# Antibody mutations at the interface with a LigA domain protein

The target is an extradiol ring-cleavage dioxygenase LigAB LigA subunit domain-containing protein from Alteromonadaceae.

Target sequence: MNDLLVKFLIAMDKDEKLKQQYVSDPKGTAEAFGLSDEDVQICAKNDVAAIKNRCEAEGADNLEISHSK

Starting antibody Fv, numbered sequentially along each chain: VH: QITLKESGPTLVKPTQTLTLTCTFSGFSLSTRGIMLSWIRQPPGKALEWLASIRGSDRKFYNPSLKSRLTVTKDTSKNQVVLTMTNMDPVDTATYYCARIDSLPFDYWGQGTLVTVSS VL: DIQMTQSPSSLSTSVGDRVTITCRASQDGVYFVAWYQQKPGKAPKLLIYDNTYLQSGVASRFSGSGSGTDFTFTISSLQPEDVATYFCQQQYFGTVTFGQGTKLEIK

Computed backbone of the complex, before any changes:
């Protein structure tokens, strides 16, 4: 499945500059990346359970969830 | 079956406003990860992205053309509409409607050639 | 905006040859690149997404690689039906840009 939230997490795992931008403005960074409004809220609220579930559904459950704080 | 089809005028005069409609079927703009986009291609030249829209009405525009572009949707009709103001002969191109699924464009309409001349 | 500079702009080679096309991003921030094939008078067709993944129904002779600013598209053994223009695409914070294309011909 092609999941943009999971792609966003992968990009942050690969790119420290993007991760720092996210830390300083989680909502704005997620919106600008092109996430749906639902997924922007998942990021802004640091909904670790939702993130973990989405990563698992994509077979990406080995990603570091620490991005979500 | 996923389909997209562009419709609108094939000839416009300089300074006129172009309005193009994309009618789609087989998917919902409300599906997560889905956007509908407009892309143009002048004859023999590169593709240029114009605008994208989500089911939530969130919109993205090419920064170099943003002042001339408006994208809207009518979900009851499965339609997305592009308006481009102040057309010029350099805007002559094939205009495509295409679907983004997360990042790539996985389905494209056949395109419609729009000629801008006096 | 991130520019995607594609090279070569055209290429003429023989059936069975390996074809390599590159896209270079003007700056960091390109995470996922797609590659398209376009035949004259037709809409583009998605071949490769997320740098390396083959779209469903696409022949296995097509492949992609790369990261950072340098991305490569390869045809392992050129076939007559592969005569087309090929281009890359990326999205950076909602803004989509395409490479200028590579016109592929057979000698």
């Amino acid at each position: 499945m092609n999941d943009l939230l999971v792609k966003f997490l992968i990009a942050m795992d690969k790119d420290e500059k993007l991760k720092q931008q996210y830390v300083s403005d989680p909502k704005g960074t997620a919106e600008a990346f092109g996430l749906s409004d639902e997924d922007v809220q998942i990021c802004a609220k640091n909904d670790v359970a939702a993130i973990k579930n989405r990563c698992e559904a994509e077979g990406a459950d080995n990603l570091e969830i620490s991005h979500s704080k | 079956q996923i389909t997209l089809k562009e419709s609108g005028p094939t000839l416009v005069k300089p300074t006129q406003t172009l309005t193009l409609t994309c009618t789609f079927s087989g998917f919902s703009l409300s599906t997560r990860g889905i956007m509908l986009s407009w892309i143009r291609q002048p004859p023999g030249k590169a593709l240029e992205w114009l605008a994208s829209i989500r089911g939530s009405d969130r919109k993205f525009y090419n920064p170099s053309l943003k002042s001339r572009l408006t994208v809207t949707k009518d979900t009851s009709k499965n339609q997305v509409v592009l308006t481009m103001t102040n057309m010029d002969p350099v805007d002559t191109a094939t205009y495509y409607c295409a679907r983004i699924d997360s990042l790539p464009f996985d389905y494209w309409g056949q395109g419609t050639l729009v000629t801008v001349s006096s | 905006d991130i520019q995607m500079t594609q090279s070569p702009s055209s290429l003429s080679t023989s059936v069975g040859d390996r074809v390599t096309i590159t896209c270079r991003a003007s700056q960091d921030g390109v995470y996922f690149v797609a590659w398209y094939q376009q035949k004259p008078g037709k809409a583009p067709k998605l071949l490769i997404y997320d740098n390396t993944y083959l779209q469903s129904g696409v022949a296995s002779r097509f492949s992609g690689s790369g990261s950072g600013t340098d991305f490569t598209f390869t045809i392992s053994s050129l076939q007559p039906e592969d005569v087309a223009t090929y281009f890359c695409q990326q999205q950076y914070f909602g803004t989509v840009t395409f490479g200028q294309g590579t016109k592929l011909e057979i000698k």

All structures and binding effects here are computed predictions, not measurements.

## 1. Heavy R32->I

In the starting design, our first reference, heavy R32 in CDR-H1 forms salt bridges with target E38 and D39 and lies against the like-charged target R54. With isoleucine, predicted binding is greatly reduced. The mutant cannot be placed reliably on the target, so we can only infer that a hydrophobic side chain suits this charged patch poorly.

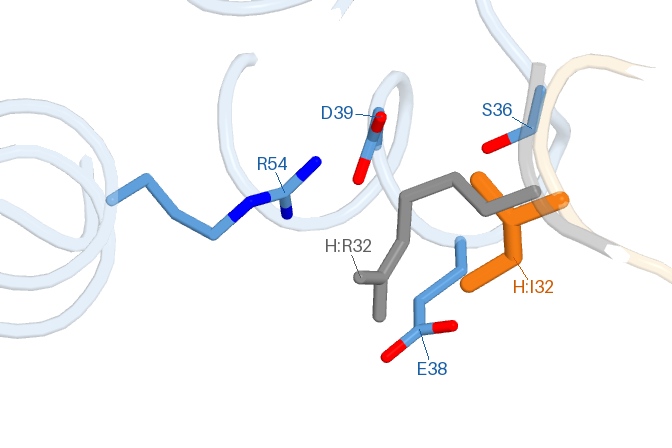
Heavy R32->I near target E38, D39 and R54, with the old side chain gray, the new one orange and target residues blue. Only one of the repeated predictions is pictured each time, with dashes for its possible hydrogen bonds; only those that persist from model to model count as bonds in the text.

## 2. Heavy D101->F and heavy P104->R

Both CDR-H3 residues graze target N2, and heavy P104 also brushes target K7. Predicted binding is greatly improved, and this mutant becomes the reference. The phenylalanine rests on target N2, while the arginine, despite approaching target K7, hydrogen-bonds to target N2 and the M1 backbone. Heavy S102 and light D50 also gain hydrogen bonds. A closer hold on the target's N-terminus probably helps, though neither mutation can be credited alone.

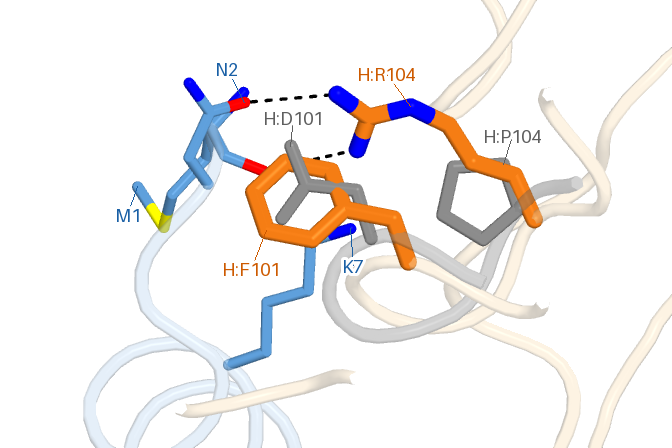
Heavy D101->F and P104->R beside target M1, N2 and K7.

## 3. Heavy R58->H

Heavy R58 in CDR-H2 lies against target E31 and forms a salt bridge with it. Histidine leaves predicted binding essentially unchanged, so the reference stands. The new side chain hardly reaches the glutamate, suggesting that this bridge contributes little.

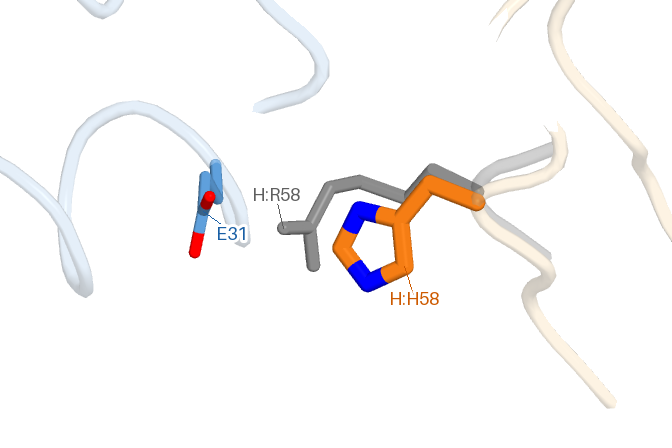
Heavy R58->H beside target E31.

## 4. Light F32->Q

The ring of light F32 in CDR-L1 sits against target K7 and I10, on a helix. Predicted binding is reduced. Glutamine only skims target L4 and K7, and the antibody shifts: heavy R54 gains backbone hydrogen bonds while heavy R32 loses its salt bridges. The ring's nonpolar contact likely helps seat the antibody.

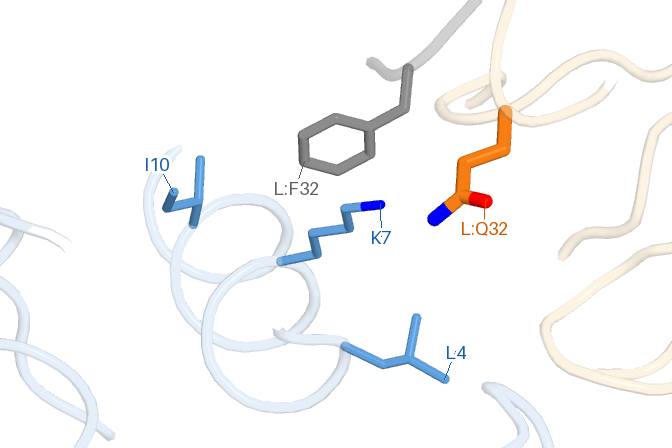
Light F32->Q near target L4, K7 and I10.

## 5. Heavy G33->D and light F32->V

Heavy G33 in CDR-H1 scarcely meets target L4, while light F32 covers target K7 and I10. Together the mutations sharply reduce predicted binding. In a shifted pose, aspartate meets target S36 and valine only brushes target K7. Valine may be too short to replace the ring, although the aspartate could also contribute.

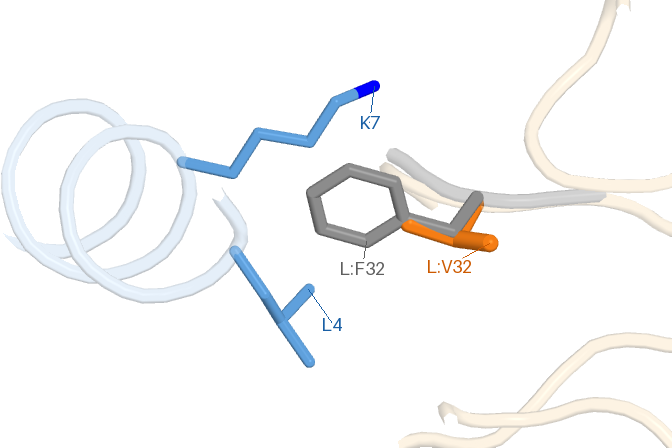
Light F32->V near target L4 and K7, with the old binder overlaid on the new pose.

## 6. Light F32->Y and light G94->Y

Light F32 contacts target K7 and I10, and light G94 in CDR-L3 shares a backbone-to-backbone hydrogen bond with target A32. This mutant shows reduced predicted binding. That bond survives, and light Y32 touches target K7 and bonds to its backbone, but leaves target I10. Losing this hydrophobic contact may matter, as may the added bulk at light 94.

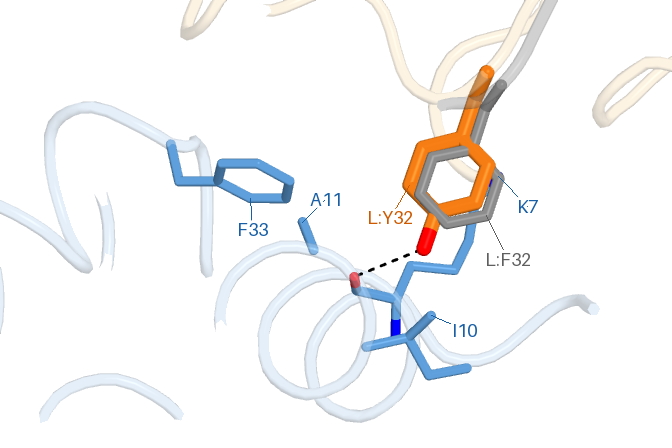
Light F32->Y among target K7, I10, A11 and F33.

## 7. Heavy R58->K and light Y31->F

Heavy R58 pairs with target E31. Light Y31 in CDR-L1 lies along target A11, K14 and D15, hydrogen-bonding to the last. Predicted binding stays about level, and neither mutation is kept. Lysine finds no lasting partner, whereas phenylalanine still covers all three residues. The ring of light Y31 therefore seems sufficient without its hydroxyl.

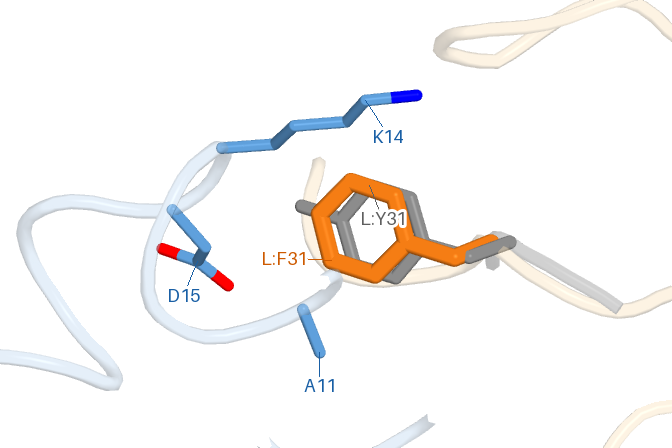
Light Y31->F beside target A11, K14 and D15.

## 8. Heavy S102->G and light F32->H

Heavy S102 in CDR-H3 hydrogen-bonds to target K7 and the N2 backbone, and light F32 rests on target K7 and I10. The result is a large reduction in predicted binding. Glycine merely grazes target L4, histidine retains only target K7, and the pose moves, breaking the heavy R32 salt bridges. Both the missing hydroxyl and the smaller, more polar ring are plausible causes.

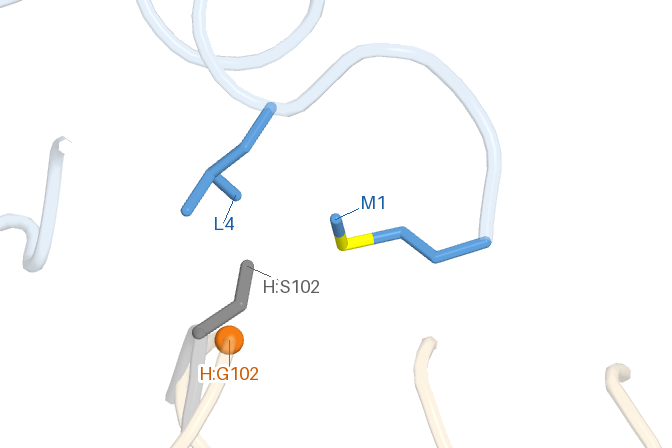
Heavy S102->G near target M1 and L4, with the old binder superimposed on the new pose.

## 9. Heavy F101->H and light F93->H

Heavy F101 touches target N2, while light F93 in CDR-L3 nestles among target L18, Q21, T29, A32 and F33. Predicted binding is strongly reduced. Heavy H101 keeps its contact, but light H93 reaches only target A32. This points toward a poor match between histidine and that largely hydrophobic patch, without isolating it.

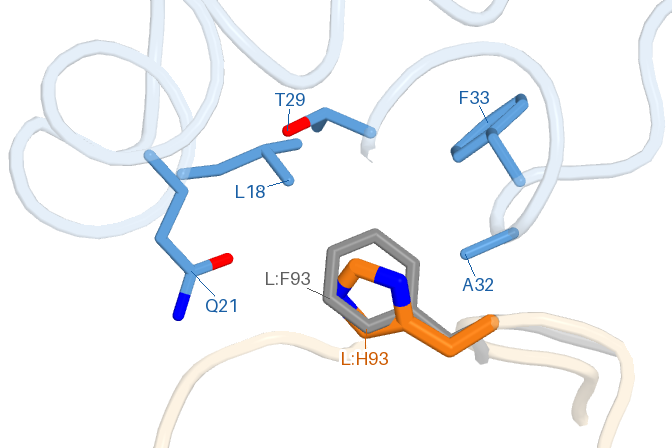
Light F93->H among target L18, Q21, T29, A32 and F33.

## 10. Heavy R54->Y

Heavy R54 in CDR-H2 hydrogen-bonds to the backbone of target G34 and touches target S36. Tyrosine improves predicted binding and enters the reference. It lies along the target's G34–S36 loop, bonding to the backbone at both ends. A neutral hydrogen-bonding side chain apparently suits this loop, even though heavy R32 and R58 lose their bridges to target D39 and E31, respectively.

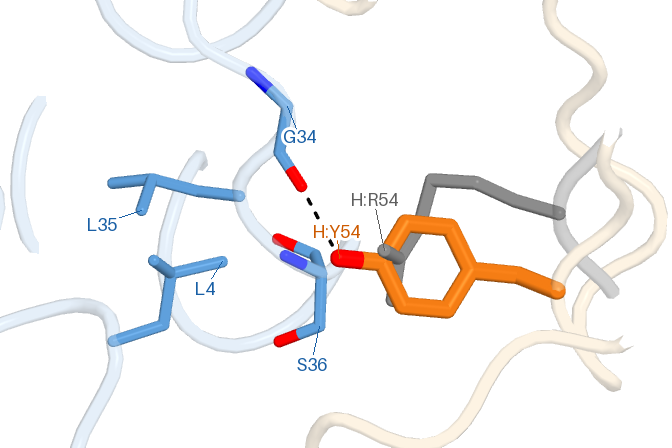
Heavy R54->Y beside target G34, L35 and S36.

## 11. Heavy R32->Q

Heavy R32 now pairs with target E38 and still lies against target R54. Predicted binding is effectively unchanged, so arginine stays. Glutamine hydrogen-bonds to target S36 and D39 and touches target E38. Taken with the isoleucine mutant, this suggests that the position needs polarity more than positive charge.

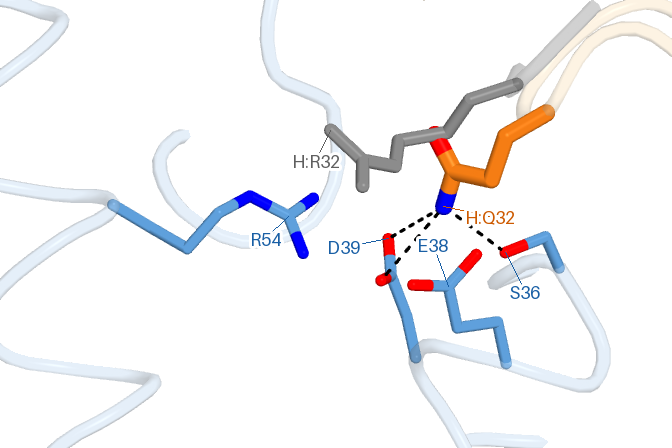
Heavy R32->Q near target S36, E38, D39 and R54.

## 12. Heavy R104->I and light F32->T

Heavy R104 bonds to target M1 and N2, and light F32 leans on target K7 and I10. With both replaced, predicted binding is greatly reduced. Each new side chain makes only glancing contact with target K7, and heavy L103 loses its contact there too. Stripping several partners from the target's N-terminal region probably explains the loss.

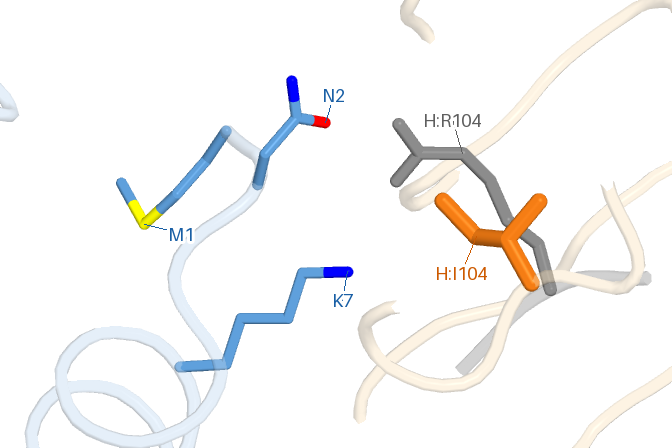
Heavy R104->I near target M1, N2 and K7.

## 13. Heavy Y54->Q and light F93->M

Heavy Y54 lines the target's G34–S36 loop, and light F93 now contacts target L18, Q21 and A32. Predicted binding is improved, and both mutations join the reference. Glutamine bonds to the backbone of target G34 and L35, methionine settles against target L18, A32 and F33, and heavy R58 regains its bridge to target E31. Flexible, nonpolar methionine may fit the patch well, but either mutation could supply the gain.

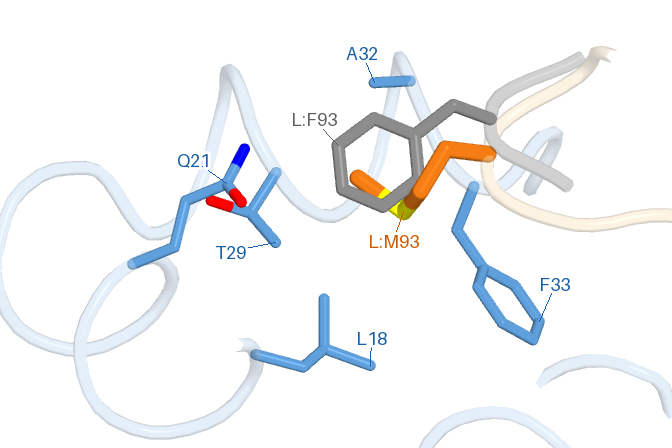
Light F93->M among target L18, Q21, A32 and F33.

## 14. Heavy R58->Y and heavy F101->L

Heavy R58 now bridges to target E31 and D37 and bonds to the target L35 backbone, while heavy F101 rests on target N2. There is no appreciable change in predicted binding, and the reference holds. Tyrosine lies against target E31 and A32, and leucine just reaches target N2. Neither the bridges nor the heavy F101 ring appears essential.

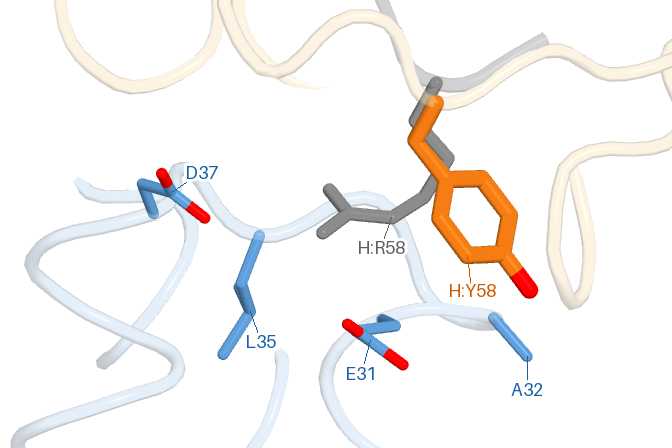
Heavy R58->Y near target E31, A32, L35 and D37.

## 15. Heavy G33->D and heavy R104->A

Heavy G33 grazes target L4, and heavy R104 hydrogen-bonds to target M1 and N2. Predicted binding is roughly unchanged, and the pair is not carried forward. Alanine makes no stable contact. Aspartate meets target L4 and bonds to its backbone, though close to the acidic target D3 and D39. Gains and losses may cancel.

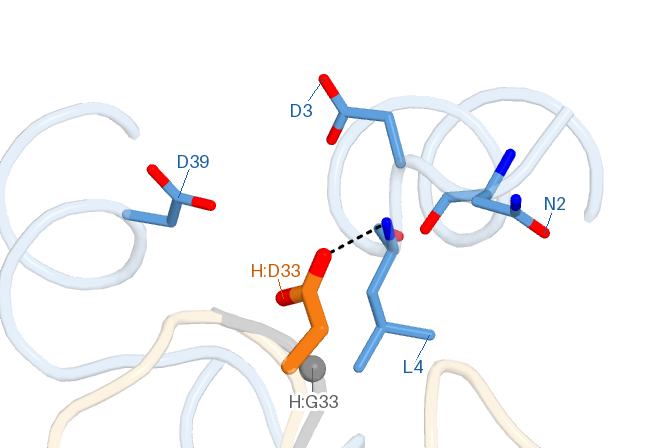
Heavy G33->D near target N2, D3, L4 and D39.

## 16. Heavy M35->Q and heavy Q54->N

Heavy M35 in CDR-H1 touches target G34, and heavy Q54 bonds to the backbone of target G34 and L35. These mutations leave predicted binding about the same and are not kept. Heavy Q35 only brushes target G34, and the shorter heavy N54 bonds to that residue alone. New contacts from heavy S56 to target D37 may compensate.

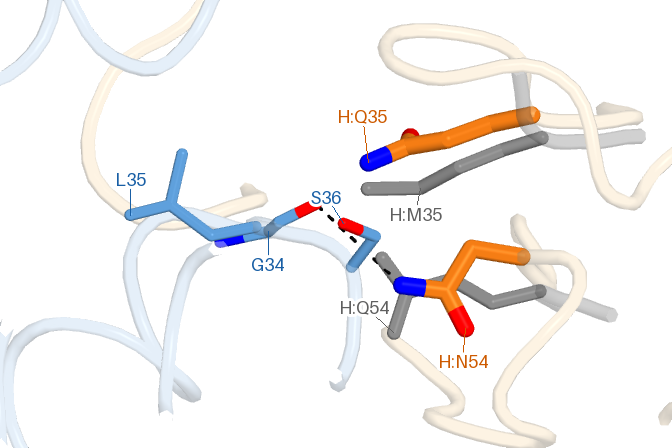
Heavy M35->Q and Q54->N beside target G34, L35 and S36.

## What the predictions favor

Mutant 13 ranks highest, with predicted binding greatly improved over the start. It carries heavy R54->Q, D101->F and P104->R, plus light F93->M.

Final sequence: VH: QITLKESGPTLVKPTQTLTLTCTFSGFSLSTRGIMLSWIRQPPGKALEWLASIQGSDRKFYNPSLKSRLTVTKDTSKNQVVLTMTNMDPVDTATYYCARIFSLRFDYWGQGTLVTVSS VL: DIQMTQSPSSLSTSVGDRVTITCRASQDGVYFVAWYQQKPGKAPKLLIYDNTYLQSGVASRFSGSGSGTDFTFTISSLQPEDVATYFCQQQYMGTVTFGQGTKLEIK

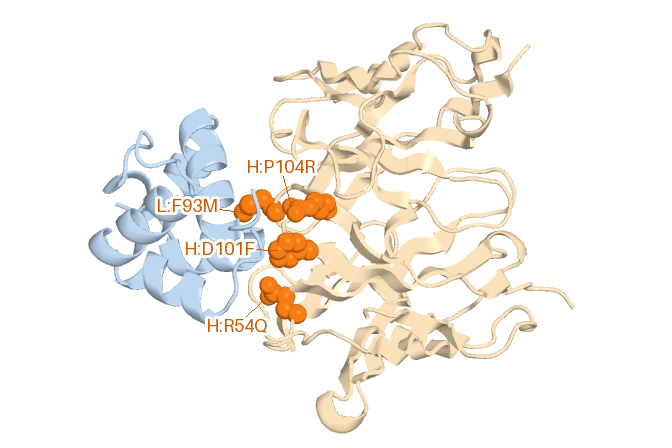
The final complex, with the target pale blue, the antibody pale orange and side chains that differ from the start as orange spheres.

At the target's N-terminal region, the predictions favor phenylalanine at light 32, against target K7 and I10. Every mutant replacing it has reduced predicted binding, though only glutamine is tested alone. Nearby, the modelled interface uses hydrogen bonds from heavy S102, nonpolar contact from heavy L103, a light D50 salt bridge to target K7, and an aromatic ring at light 31. Heavy F101 and R104 help as a pair, yet each can be replaced in some combination.

Farther along the target, the models prefer a hydrophobic side chain such as methionine at light 93, facing target L18, A32 and F33. They also prefer a neutral hydrogen-bonding residue at heavy 54 for the target's G34–S36 backbone, and a polar one at heavy 32 beside target E38 and D39. Heavy 58 tolerates varied chemistry. The predictions argue against isoleucine at heavy 32, against giving up light F32 and, less certainly because they come from double mutants, against histidine at light 93 or glycine at heavy 102.